# Minibinder variants against H+-ATPase subunit F/Vma7

The target is H+-ATPase subunit F/Vma7 from Intrasporangiaceae.

Target sequence: MAVAASHQVVAIGSEAEVAGFVLAGVRVVSAATASGTRQTWDELPAEVAVVVLTPQAAADLGDARWSPRAPLSVVLPTSGPPDPLPGPGEEGAGG

Starting binder: SISEVKAEYEEMARELERQAKRKGLSEDDMKLIRRLVKAIEKAVKKGKFSKSGFIEVFAEALA

Predicted complex (target, then binder):
Amino acid sequence: MAVAASHQVVAIGSEAEVAGFVLAGVRVVSAATASGTRQTWDELPAEVAVVVLTPQAAADLGDARWSPRAPLSVVLPTSGPPDPLPGPGEEGAGG
Amino acid sequence: SISEVKAEYEEMARELERQAKRKGLSEDDMKLIRRLVKAIEKAVKKGKFSKSGFIEVFAEALA
Repeated sequence: MAVAASHQVVAIGSEAEVAGFVLAGVRVVSAATASGTRQTWDELPAEVAVVVLTPQAAADLGDARWSPRAPLSVVLPTSGPPDPLPGPGEEGAGG
Repeated sequence: SISEVKAEYEEMARELERQAKRKGLSEDDMKLIRRLVKAIEKAVKKGKFSKSGFIEVFAEALA
């Protein structure tokens, strides 16, 4: 798959939540803390047009997302549909 | 819930269009935004609300 490695799109959040975006050709930066997230955001290259944020990363950024110079950003849905896990239990299957 | 995730996808598409209009993006960035909006709308129609479905939205837009 030819991927736009031009870094138009960056995903920020925990490794577990964002690592899969590498398969779509999205540049991934994992951040585990609010300060790490804010630093990553502040250091984004100017060519980045869209940032995918985990819900935690979006919360950590707060008003910075809406700065006039900020790139566009979207928030990764917390989870998909609450089903169907193979079993009826679940360990995070709840929405 | 499914309805909440659907609403999130729909809001995402609306927000992308709104901000793109305001920012005066380059042709390449506008093309990306339009592709993302189309891919989001397709995902909503197909009910693809899983995390892998969301990743596919970006894979399609960047292909």

All structures and binding changes here are computed predictions, and none has been checked by measurement.

## The helices facing target L72 and Q8

The first variant puts I2T, L16Y and S50K into the binder, and is predicted to bind much worse than the start, which remains the running best. In helix 1, T2 gives up the contact I2 has with target P82. Y16 keeps target L72 and V74 and adds V50, while loop residue K50 forms a salt bridge with target D83. Binder K23, however, loses its hydrogen bond to the target's P68 backbone. The bulkier tyrosine may shift helix 1, though no mutation is tested alone.

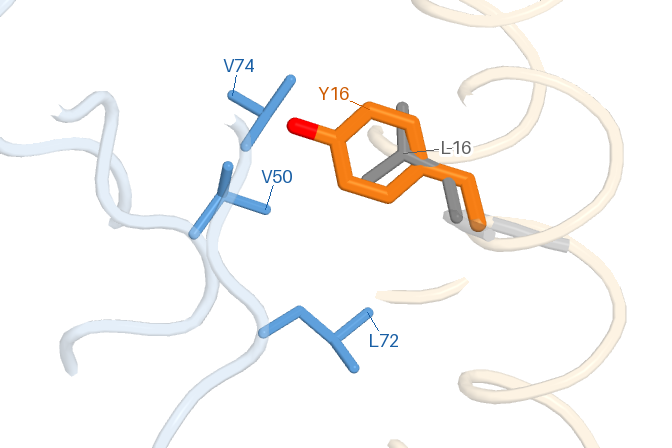
L16Y beside target V50, L72 and V74, with the old side chain gray, the new one orange and target residues blue. Only one of the repeated predictions is pictured each time, with dashes for its possible hydrogen bonds; the text counts only contacts that most of the models share.

E8N, K23G and L32E are strongly disfavored by the calculation, which finds no reliable binding mode. In the running best, E8 grazes target P77 and T78, K23 hydrogen-bonds to the target backbone at P68 and A70 and lies against L72, and helix 2's L32 rests on target Q8. Glycine removes that lysine's reach and tends to weaken helices, while E32 puts a charge where a nonpolar side chain sits. Either could matter.

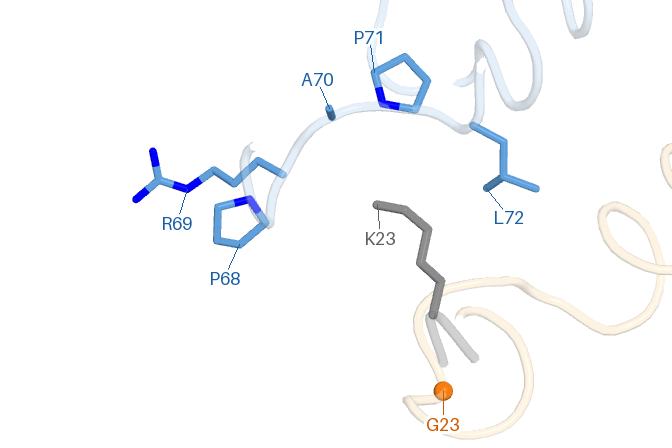
K23G near target P68 to L72, with the variant overlaid on the earlier design's pose.

With Q19W, D28H and L32D, the design is far inferior by the score and again has no dependable pose. Q19 ordinarily lies against target L72, and D28 only brushes target Q8. Both variants with an acid at binder position 32 fare this way, suggesting a need for nonpolar character there, although tryptophan's bulk could also contribute.

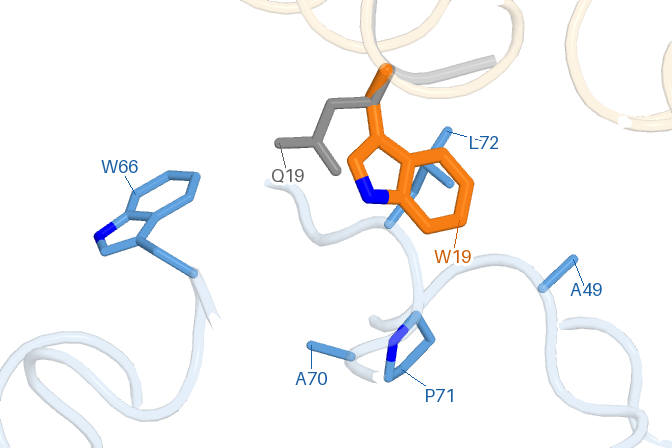
Q19W near target W66, A70, P71 and L72, with the variant superposed on the earlier pose.

## The end of helix 3 and the rim of the interface

Predicted binding is reduced by E15Y, F49W and L62F. Near the end of helix 3, F62 extends leucine's contact with target V9 to A5, S6 and V26. Y15 skims target W66, L72 and S73, whereas E15 skims only W66, and W49 loses a faint contact with target S79 and P81. Binder L16 also leaves target L72, so the larger rings may gain peripheral contact at the expense of central packing.

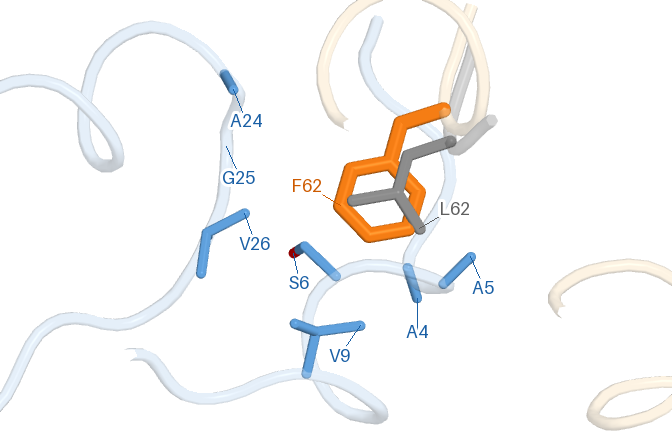
L62F among target A5, S6, V9 and V26.

E4R, E15S and I33V are favored by the calculation, and this variant becomes the running best. R4 lightly touches target T78, where E4 has no lasting contact. S15 grazes target S73 instead of W66, and helix 2's V33 touches target L72 less than isoleucine does. These small shifts do not explain the gain, though removing two acidic side chains might help.

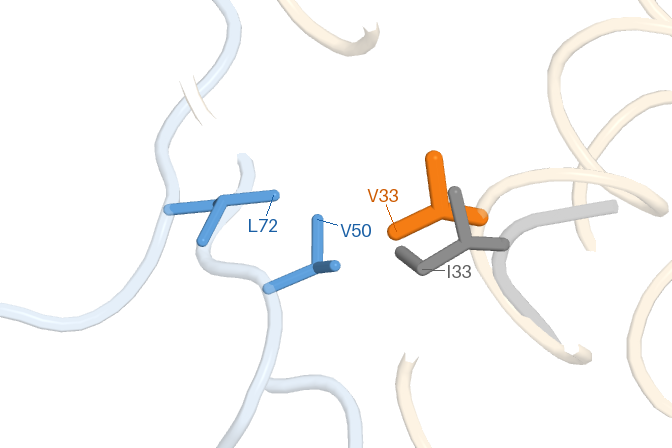
I33V beside target V50 and L72.

The combination of L16I, I55L and L62D is much less likely to bind, by the model, and is discarded. I16 keeps target L72 and V74 but loses V50, and L55 moves from target G20 and F21 to F21 and A24. D62 abandons leucine's contacts with target S6 and V9, plausibly because a carboxylate prefers water to a valine surface. Binder K23 and D29 also lose hydrogen bonds to target P68 and Q8, respectively.

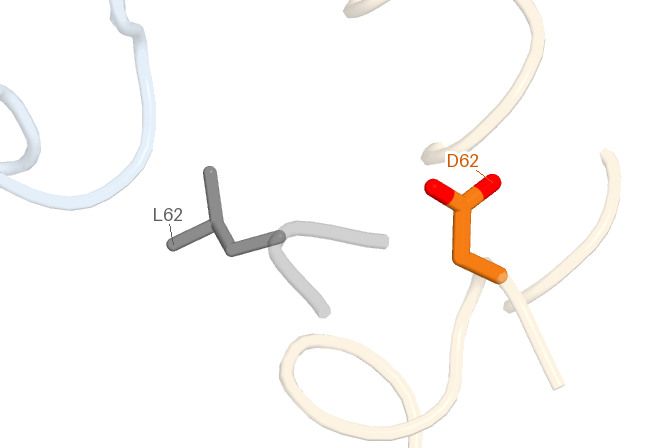
L62D, with the old binder overlaid on the new pose and no target residue close enough to draw.

R22K leaves predicted binding essentially unchanged and is not kept. Binder L32 picks up target V9, but neither side chain at this helix 1 position holds on to the target, which fits a tolerated exchange of positive residues.

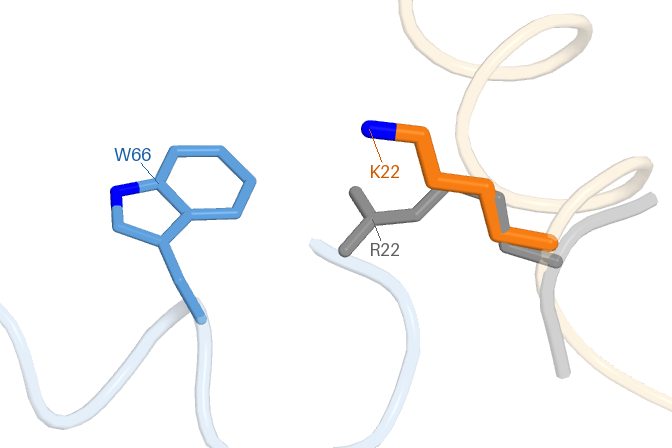
R22K with target W66 nearby.

## The loops, the N-terminus and the start of helix 3

Together, L25V, S50G and F54N are predicted to bind better, and all three enter the running best. Loop residue V25 retains leucine's contact with target L72, and G50 comes lightly against target S79 and G80, where serine has no stable contact. N54 keeps target F21 and L76 but releases P77. Binder D29 loses its hydrogen bond to target Q8, and I55 leaves target F21. The contacts offer little explanation, but glycine may ease the turn into helix 3, and position 54 apparently needs no aromatic ring.

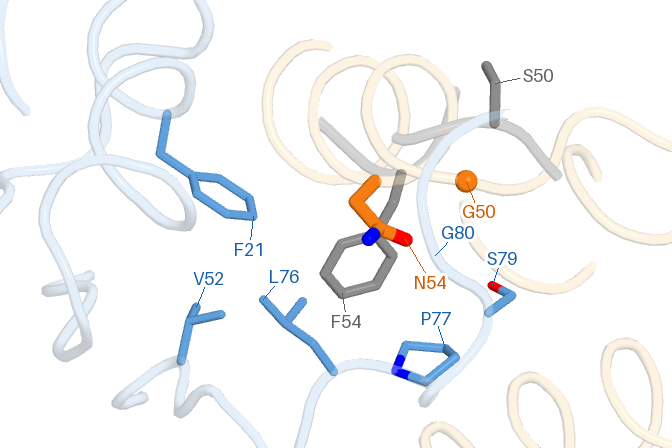
F54N and S50G near target F21, L76, P77, S79 and G80.

S1K alone is far inferior by the score and is dropped. Neither serine nor lysine at the binder's N-terminus makes a lasting target contact, so the interface does not account for the loss.

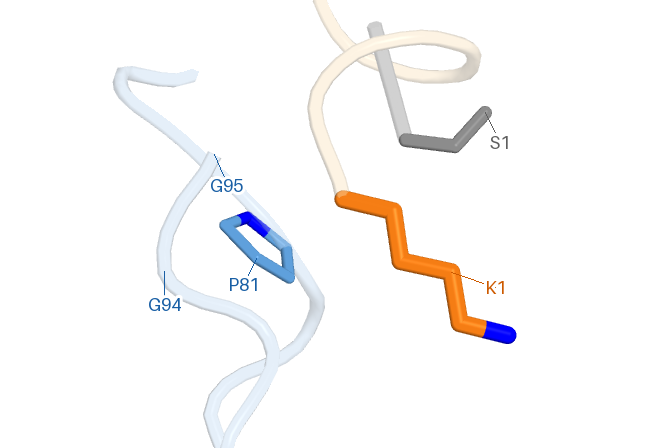
S1K with target P81, G94 and G95.

Predicted binding is improved by V57I, which joins the running best. Neither residue at this helix 3 position steadily touches the target. The extra carbon may improve the binder's own packing next to F58, but that is an inference.

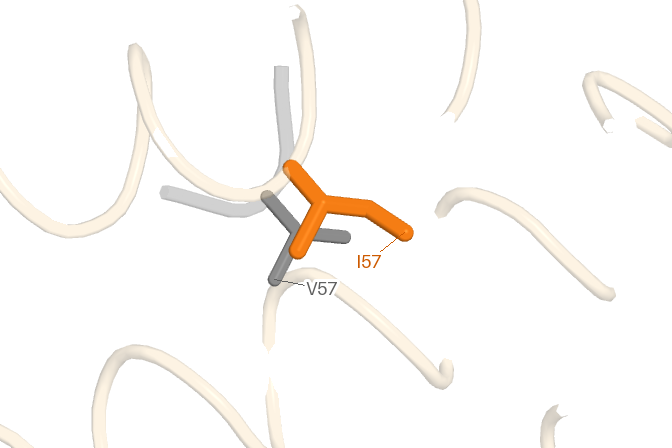
V57I, with no target residue near enough to show.

## The hydrophobic face around target V50, V74 and F21

A variant with Q19N, V25L and L36I is about level by the score, so the running best stands. Q19 by now contacts target W66 and L72 and hydrogen-bonds to the S73 backbone, while the shorter N19 keeps only W66. L25 only grazes target L72, and I36 preserves leucine's contact with target V50. Binder E8 loses its hydrogen bond to target T78. New contacts from binder M12, A20 and K23 to target L76, L72 and P71, respectively, may compensate.

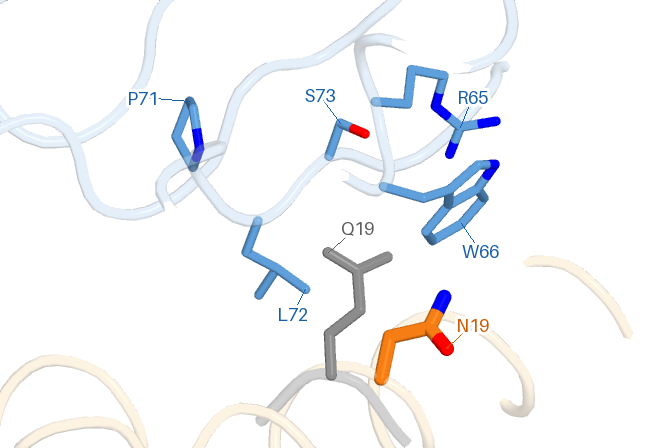
Q19N beside target W66, L72 and S73.

D29I, L36A and F58L are predicted to bind far worse and are set aside. F58 spans target V9, F21, V26 and V52, but L58 reaches only F21. A36 no longer meets target V50, and I29 keeps target A49 but cannot make the hydrogen bond to Q8 that D29 shows in the running best. Despite some regained contacts at binder K23 and I55, the smaller side chains probably leave the hydrophobic patch underfilled.

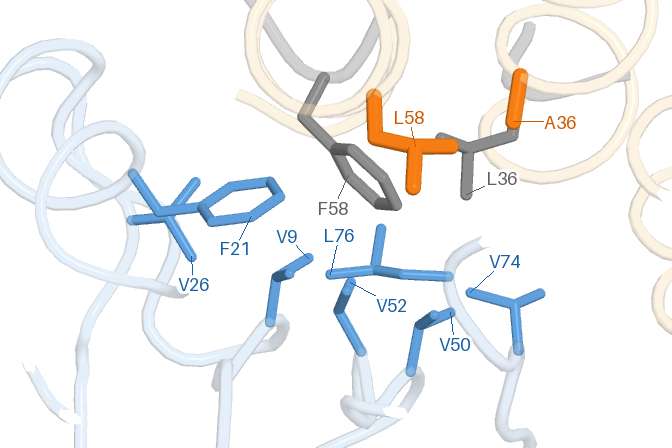
F58L and L36A against target V9, F21, V26, V50 and V52.

The calculation heavily disfavors M12K, K46E and N54D, leaving no trustworthy pose. In the running best, M12 lies on target V74 and P77, N54 sits against target F21 and L76, and K46 has no steady target contact. Placing charges against two nonpolar surfaces is a likely cause.

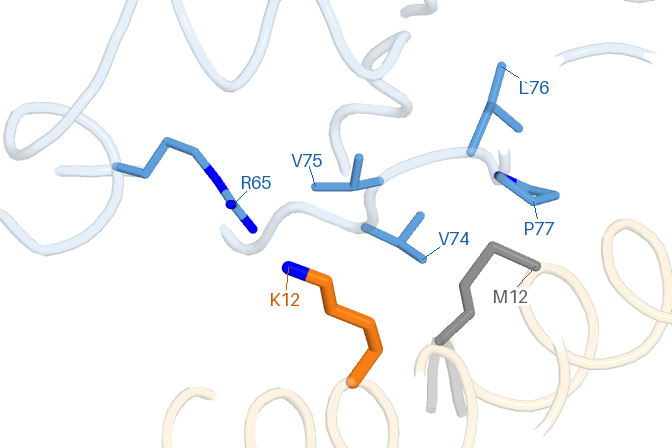
M12K near target V74, V75, L76 and P77.

For S52A, predicted binding is about the same, and serine stays. Neither side chain at this helix 3 position engages the target, so the hydroxyl seems dispensable.

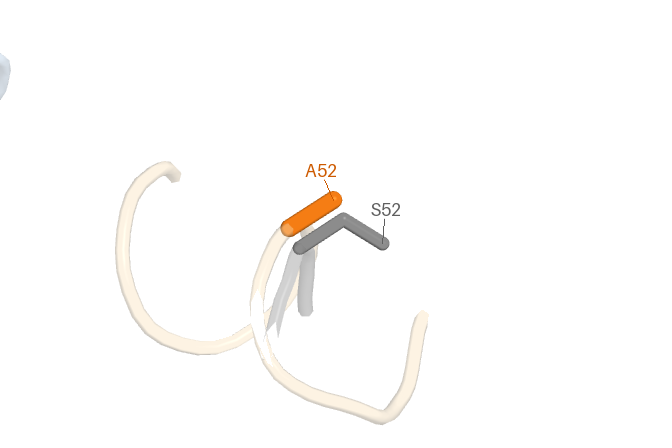
S52A, with no target residue within drawing range.

L36M, K45T and N54R make the binder much less likely to bind, by the model, and are not adopted. M36 still meets target V50, and position 45 stays out of contact. R54 forms a salt bridge with target E17 and keeps L76, but leaves F21. Binder F58 loses target V9 and V26, and K51 loses its hydrogen bond to the target's A16 backbone. The salt bridge may come at the cost of seating helix 3 properly.

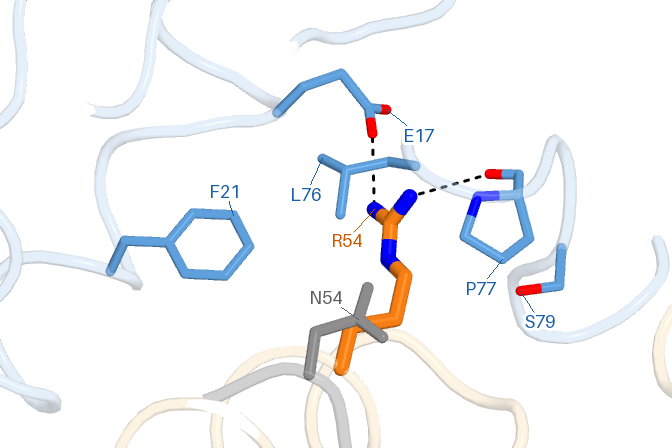
N54R near target E17, F21 and L76.

V5L is neither favored nor disfavored by the calculation and is not carried forward. Both side chains at this helix 1 position lack a lasting target contact, consistent with a neutral swap.

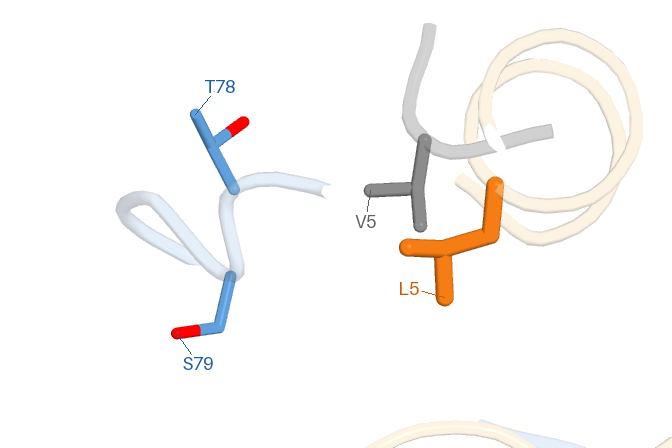
V5L near target T78 and S79.

## What this target wants from a binder

The overall best design carries E4R, E15S, L25V, I33V, S50G, F54N and V57I. It is predicted to bind far better than the start, with a confidently modelled interface.

Final binder: SISRVKAEYEEMARSLERQAKRKGVSEDDMKLVRRLVKAIEKAVKKGKFGKSGNIEIFAEALA

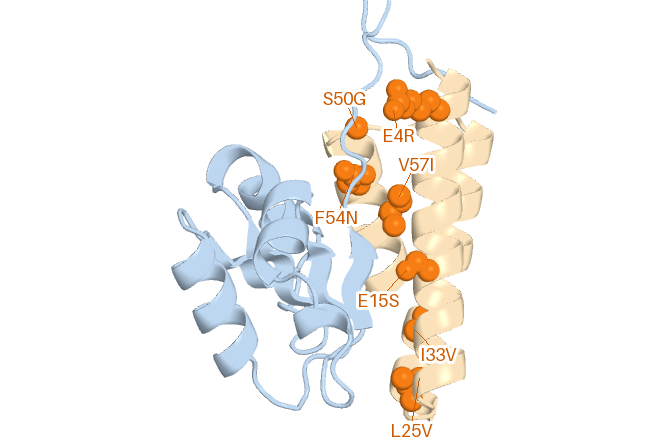
The final complex, with the target pale blue, the binder pale orange and side chains that differ from the start as orange spheres.

The predictions favor a well-filled hydrophobic face. Binder F58 supplies an aromatic ring for target V9, F21, V26 and V52. Medium-sized nonpolar side chains suit binder positions 12, 16, 36 and 62: M12 on target V74 and P77, L16 on V50, L72 and V74, L36 (or isoleucine) on V50, and L62 on S6 and V9. Binder V25 and L32 cover target L72 and Q8, while I57 helps without touching the target.

Around that face, binder E8 and D29 hydrogen-bond to target T78 and Q8, and binder Q19, K23 and K51 to the target backbone, although the E8 and Q19 bonds appear replaceable. A neutral residue seems to suit position 54.

The calculations argue against lysine at the binder's N-terminus and, less certainly because those mutations come in groups, against charges at binder positions 12, 32, 54 and 62, replacing L16, or shrinking K23, L36 and F58. Extra salt bridges or aromatic contacts at the rim bring no predicted gain in variants that also lose existing contacts.